# Designing a nanobody against a Fusobacterium NAD-binding protein

The target is an NAD-binding protein from Fusobacterium, or possibly one domain of it.

Target sequence: MEADEIEKYTLLLANIERAEIIITATNDDNTNLMITQIAKKICNVPKVIARVFDPTRQKLYEDFGIETISPISLSIEKFKSLV

Starting nanobody, numbered sequentially along the chain: DVQLVESGGGLVQAGGSLRLSCAASGFTFSNYSMYWGRQAPGKGREWVSGITWDGGVIAYASSVKGRFTISRDNAKNTLYLQMNNLKPEDTALYYCVKSSRPGGYYLFPRDDDDYWGQGTQVTVSS

Backbone model:
Amino acid sequence: MEADEIEKYTLLLANIERAEIIITATNDDNTNLMITQIAKKICNVPKVIARVFDPTRQKLYEDFGIETISPISLSIEKFKSLV
Amino acid sequence: DVQLVESGGGLVQAGGSLRLSCAASGFTFSNYSMYWGRQAPGKGREWVSGITWDGGVIAYASSVKGRFTISRDNAKNTLYLQMNNLKPEDTALYYCVKSSRPGGYYLFPRDDDDYWGQGTQVTVSS
């Protein structure tokens, strides 16, 4: 289990630095955080965006310079656009 | 046998849009990351975009930032590339690419063991 998860992220590191933009929108906030931190802090990807399900974690992403998308905030914007 | 069949290319005026499709067969599509690559006349292959097997992680090259959108439909075994605001420099043969390994977070093709389709031609006139 742990070795398989470490291998996953290691293989990501081997290629991720070629991207200008990375978007993480998995269903797991921990996975999204790990990938975005690697992309932004280690690989210097210029634009990194994460979907955040747990709003209490949004500041953590922002403190690392990662842009966030909140599903609740987007839903509210859509409601406003329809009225 | 792995088969990737690209379609949706054609001739379009600058500023126009095209939607590319890649029909996949011969493997469990939903287990593999997929990419779009392209090759302009007289140039090497260029990675355009990648999407993980579950659709959860997506990456784009700087040359297509804000104009192209990658997506996949795992129920239909199909990869898509929506190309908007096309420019003459987007003229190329566009390839659908299957990662060699299942799962994981592969967003960029590895030249030595990924599977490349035959390609679909996109020509953008000025």

All structures and binding effects described here are computed and, however plausible, have not been measured.

## The CDR2 and CDR3 loops

Design 1 makes the edit I58V in the binder's CDR2, and predicted affinity falls below that of the starting nanobody. Valine is isoleucine shortened by one carbon. Neither version has a reliable placement on the target, so the loss cannot be traced to a contact. The starting sequence remains the current lead.

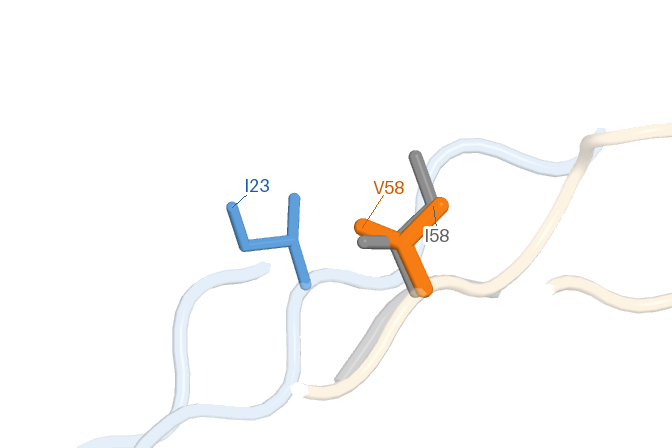
I58V near target Ile23, with the old side chain in gray, the new one in orange and the target in blue. Throughout, dashed lines are the polar contacts of just the one model drawn; the description keeps to bonds found in a majority of the models.

Design 2, D54S+A59W+Y105L, is expected to come out behind the current lead if tested. CDR2 loses a negative charge and gains a large ring, while CDR3 trades an aromatic side chain for an aliphatic one. The binding position stays uncertain, and the edits are dropped.

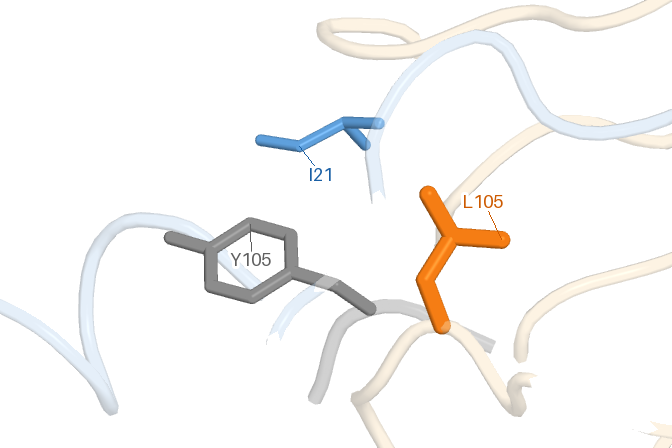
Y105L near target Ile21, with the old binder laid onto the new pose.

Design 3, V57E+Y106L+R110Y, looks in the model like a weaker binder than the current lead. It adds an acid to CDR2 and removes a tyrosine and a positive charge from CDR3, placing a new tyrosine further along. There is no dependable interface to show which change matters, and none is kept.

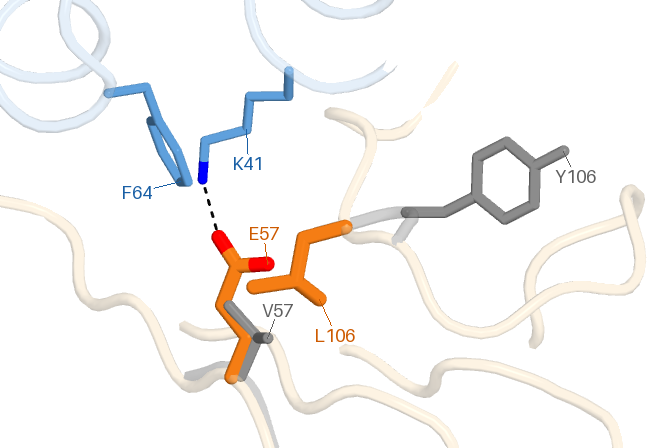
V57E and Y106L with target Lys41 and Phe64, the old binder laid onto the new pose.

For design 4, D54N+I58Q+R101I, the predicted binding outlook is negative. Two charges disappear and binder position 58 turns polar, yet the nanobody still has no settled site. The current lead stands.

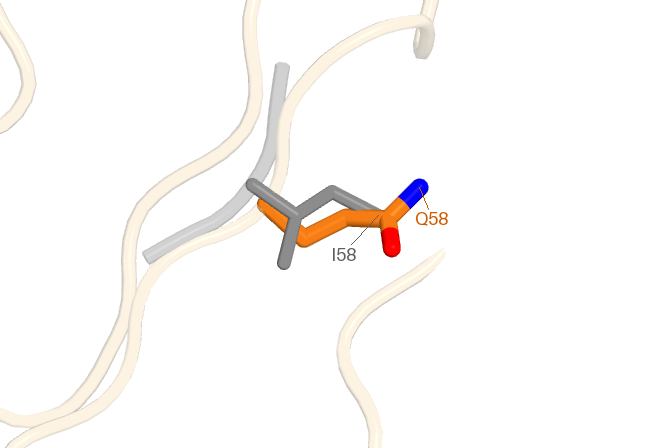
I58Q with the old binder laid onto the new pose and no target residue close enough to draw.

As far as predicted binding goes, design 5, D54S+I58V+R101K, is detrimental. Lysine preserves the charge at binder position 101, and the other two edits have each appeared in a weaker design. With the pose again unresolved, contacts offer no explanation, and the set is discarded.

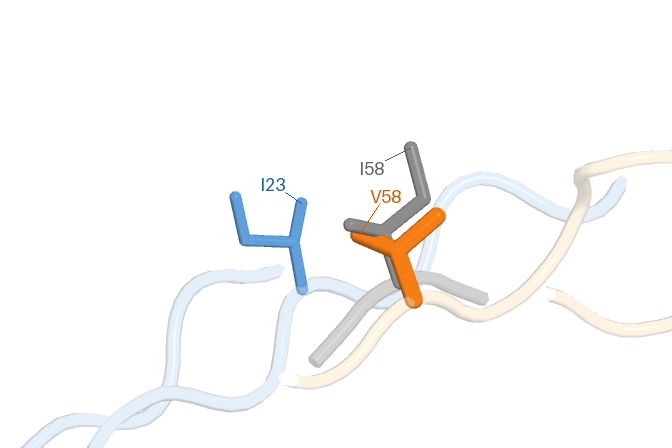
I58V beside target Ile23.

Design 6, G56T+A59I+Y105F, has a lower computed affinity than the current lead. It puts two β-branched residues into CDR2 and removes a hydroxyl from CDR3. No trustworthy complex emerges, so the starting sequence is retained.

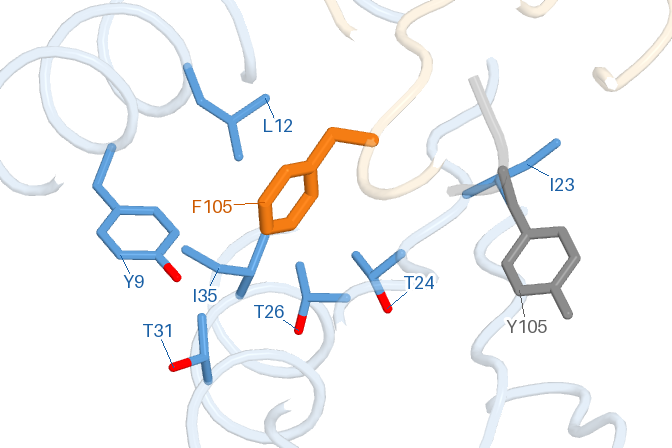
Y105F among target residues including Tyr9, Leu12, Thr31 and Ile35, with the old binder laid onto the new pose.

If design 7, I58W, is tested, it is predicted to come out far ahead of the current lead. Where the isoleucine version had no reliable pose, binder Trp58 lies against target Ile23 and Ala25 and forms a backbone-to-backbone hydrogen bond with Ile23, part of a β-strand.

That bond does not involve the side chain, so tryptophan's contribution is probably indirect: its broad ring may cover enough nonpolar surface to hold the two backbones together. Isoleucine, valine and glutamine all offer less surface, which fits this reading. Design 7 becomes the current lead.

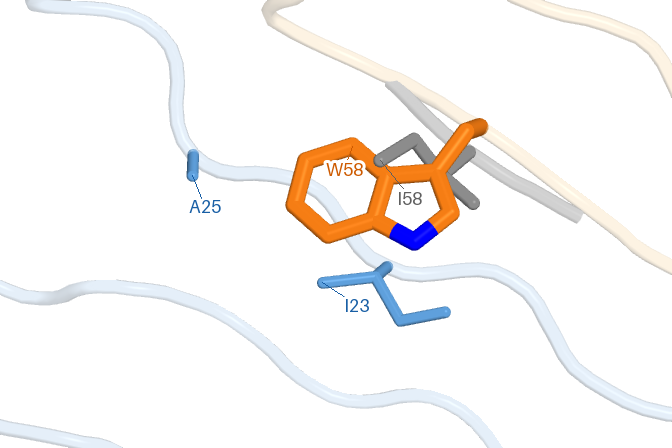
I58W with target Ile23 and Ala25.

## CDR3 and the target's helices

Design 8, Y105W, is modelled as a poorer binder than the current lead. Binder Tyr105 rests against target Lys8, Thr31 and Ile35. Tryptophan keeps all three neighbors and also reaches Thr26, so the contacts do not account for the decline. Touching more of the target does not guarantee a better fit, and tyrosine stays.

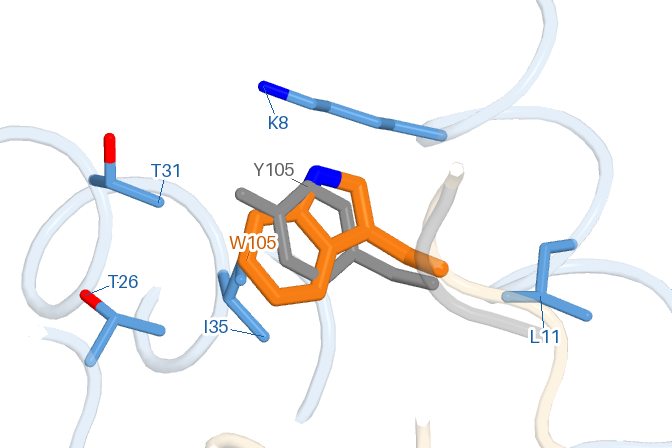
Y105W with target Lys8, Leu11, Thr26, Thr31 and Ile35.

The computed binding outlook for design 9, F108V, is positive. Binder Phe108 spans target Asn15, Ile16, Arg18 and Ala19, whereas the smaller valine meets only Asn15 and Ile16. Nearby, binder Leu107 gains contact with target Ile16, and Tyr105 loses its contact with Lys8. One interpretation is that removing the ring lets the loop settle more closely around the hydrophobic Ile16. Val108 joins Trp58 in the current lead.

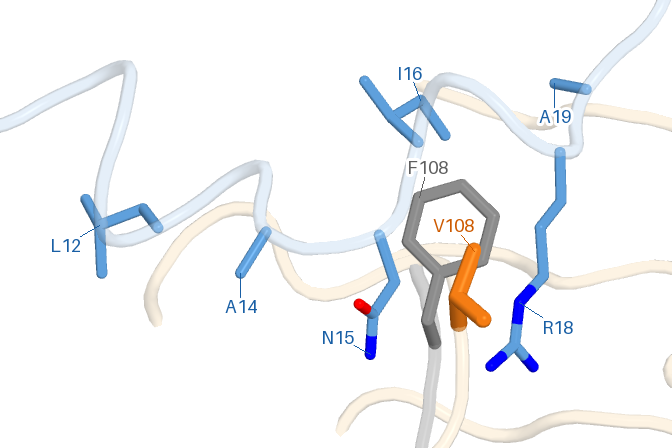
F108V with target residues including Asn15, Ile16, Arg18 and Ala19.

In terms of predicted binding, design 10, G56S+Y105W+Y106S, is beneficial. Binder Gly56 made backbone hydrogen bonds with target Ala25 and Thr26; serine keeps the first and leans against Thr26. In CDR3, Tyr105 lay on target Tyr9, Thr31 and Ile35, but Trp105 moves to Lys8 and Leu12 and hydrogen-bonds to the Lys8 backbone. Binder position 106 gives up tyrosine's packing on target Leu12, with serine only grazing Leu11 and Leu12, while binder Leu107 now reaches Leu12.

Y105W was unfavorable alone in design 8, so its surroundings seem to matter. Shrinking residue 106 may make room for Trp105 and Leu107 against the helix, although Val108 and Ser56 are also new since then. No single edit can take the credit, and all three pass into the current lead.

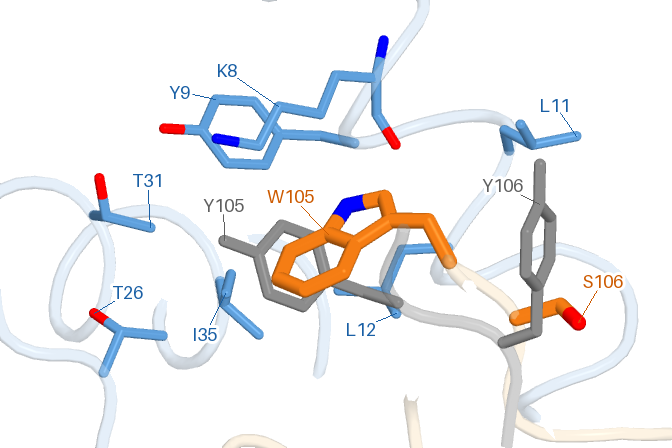
Y105W and Y106S with target residues including Lys8, Tyr9, Leu11, Leu12 and Ile35.

Design 11, P109T, has a predicted affinity far below that of the current lead. Binder Pro109 only brushes target Asn15, and threonine makes no lasting contact. The larger changes occur elsewhere: binder Trp105 loses its packing on target Lys8, and Leu107 loses both Leu12 and Ile22. Proline restricts backbone rotation, so it probably holds CDR3 in a shape that presents these side chains. It is retained.

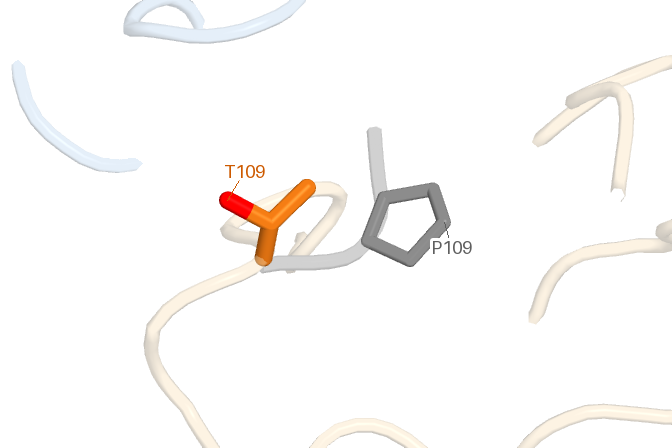
P109T with the old binder laid onto the new pose and no target residue near enough to show.

## CDR2 along the target's strand

Design 12, S56V, is expected to fall far behind the current lead if tested. Binder Ser56 hydrogen-bonds through its backbone to target Ala25 and sits against Thr26, but with valine the complex has no reliable pose. Glycine and serine both support that bond, which suggests that the site needs a small residue and that a branched one crowds it or distorts the loop. Serine stays.

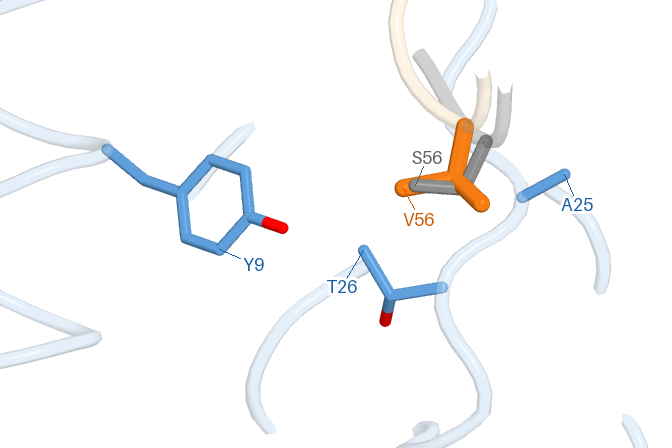
S56V with target Tyr9, Ala25 and Thr26.

Design 13, S56G+V57I+S106N, looks by prediction like a weaker binder than the current lead. Binder Gly56 keeps the bond to target Ala25 but loses serine's contact with Thr26. Ile57 reaches Thr26 while preserving valine's contacts with Ile22 and Thr24, and Asn106 skims Leu11 and Leu12 just as serine does. These modest shifts do not clearly explain the loss or single out an edit, and none is carried forward.

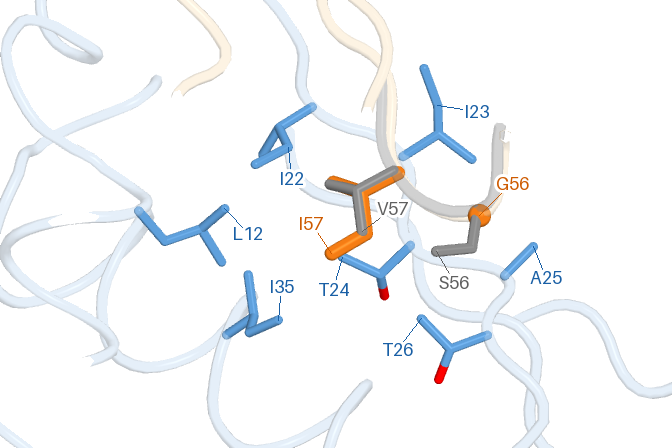
V57I and S56G with target residues including Ile22, Thr24, Ala25 and Thr26.

## CDR3 around target Leu12 and Ile16

For design 14, W105H, the modelled binding outlook is strongly negative. Binder Trp105 covers target Lys8 and Leu12 and bonds to the Lys8 backbone; with histidine, the nanobody's placement becomes uncertain. Histidine can also donate a hydrogen bond, but its smaller, more polar ring probably cannot match tryptophan's reach and nonpolar surface in this loop arrangement. The current lead keeps Trp105.

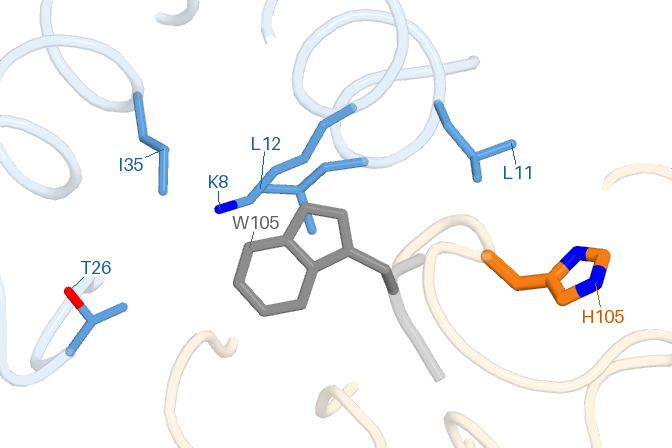
W105H with target residues including Lys8 and Leu12, the variant laid onto the earlier design's pose.

Where predicted binding is concerned, design 15, T52F+L107V+P109I, is highly detrimental. In the current lead, binder Thr52 and Pro109 lightly touch target Leu12 and Asn15, respectively, while Leu107 nestles against Leu12, Ile16 and Ile22. The variant has no dependable pose. Losing the proline is a plausible cause given design 11, but the shorter Val107 and bulky Phe52 could contribute too. All three are rejected.

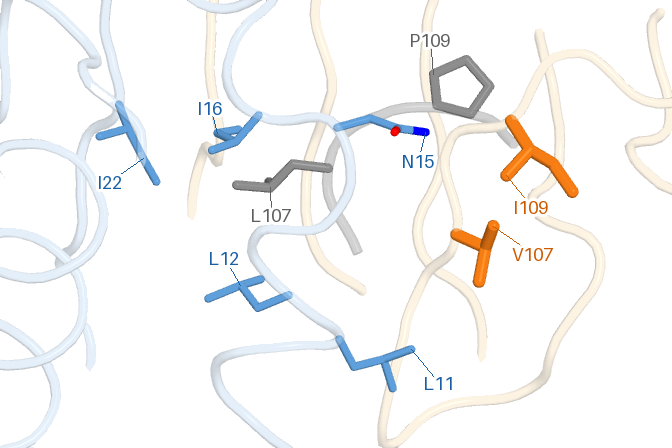
L107V and P109I with target residues including Leu12, Asn15, Ile16 and Ile22, the variant laid onto the earlier design's pose.

Design 16, L107M, has a computed affinity far lower than the current lead's. Binder Met107 keeps leucine's contacts with target Ile16 and Ile22 but loses Leu12, and a new contact between binder Val108 and target Arg18 does not compensate. Both side chains are hydrophobic, so shape is the likely difference: branched leucine meets all three target residues, while the flexible, unbranched methionine does not. Leucine stays.

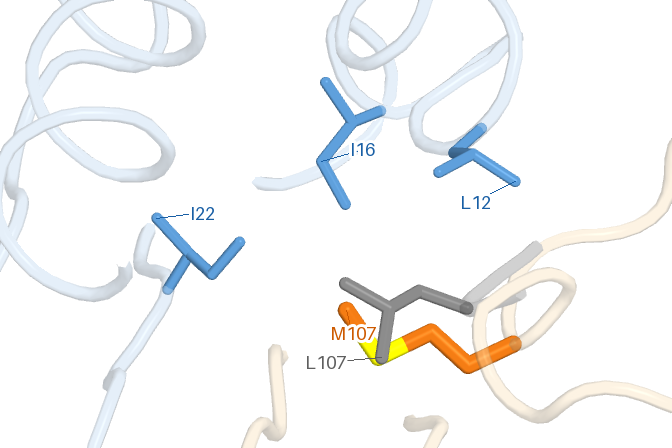
L107M with target Leu12, Ile16 and Ile22.

## The whole complex

The best design overall is design 10, which carries G56S+I58W+Y105W+Y106S+F108V. It is predicted to bind far better than the starting nanobody, although its interface is modelled with only moderate confidence.

Final sequence: DVQLVESGGGLVQAGGSLRLSCAASGFTFSNYSMYWGRQAPGKGREWVSGITWDGSVWAYASSVKGRFTISRDNAKNTLYLQMNNLKPEDTALYYCVKSSRPGGWSLVPRDDDDYWGQGTQVTVSS

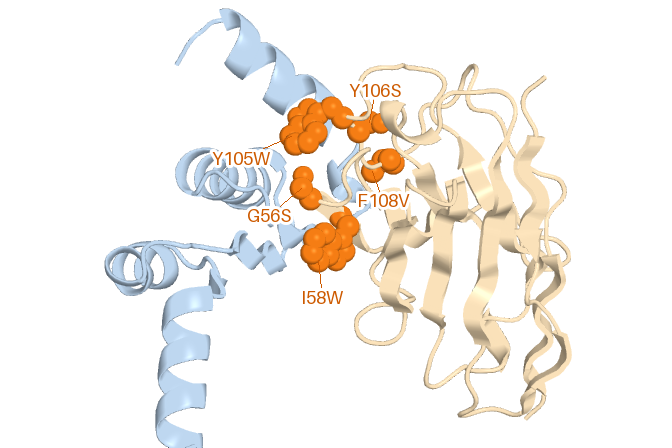
The final complex, with the target in pale blue, the binder in pale orange and side chains that differ from the start as orange spheres.

## What this target wants from a binder

The predictions favor a binder that pairs its backbone with the target's strand from Glu20 to Thr24 and the loop just beyond. Binder Tyr60 bonds to target Glu20 and Ile21, Trp58 to Ile23, and Ser56 to Ala25. The preferred side chains are a large aromatic at 58 and a small residue at 56, with Val57 and Ala59 lying against target Ile22. The framework also takes part, although no edit probes it: binder Lys65 forms a salt bridge with target Glu20, Ser62 touches the same residue, and Trp47 rests on Arg18 and Ala19.

In CDR3, the predictions favor a close fit to target Lys8, Leu12, Ile16 and Ile22. That means leucine at binder position 107, compact valine at 108, and tryptophan at 105 in the company of Ser56 and Ser106. Proline at 109 appears to support this arrangement despite hardly touching the target.

The models argue against valine at 56 or 58, histidine at 105, methionine at 107 and replacing Pro109. They also caution against adding bulk merely to touch more residues, since the smaller side chain is the favored one at 108.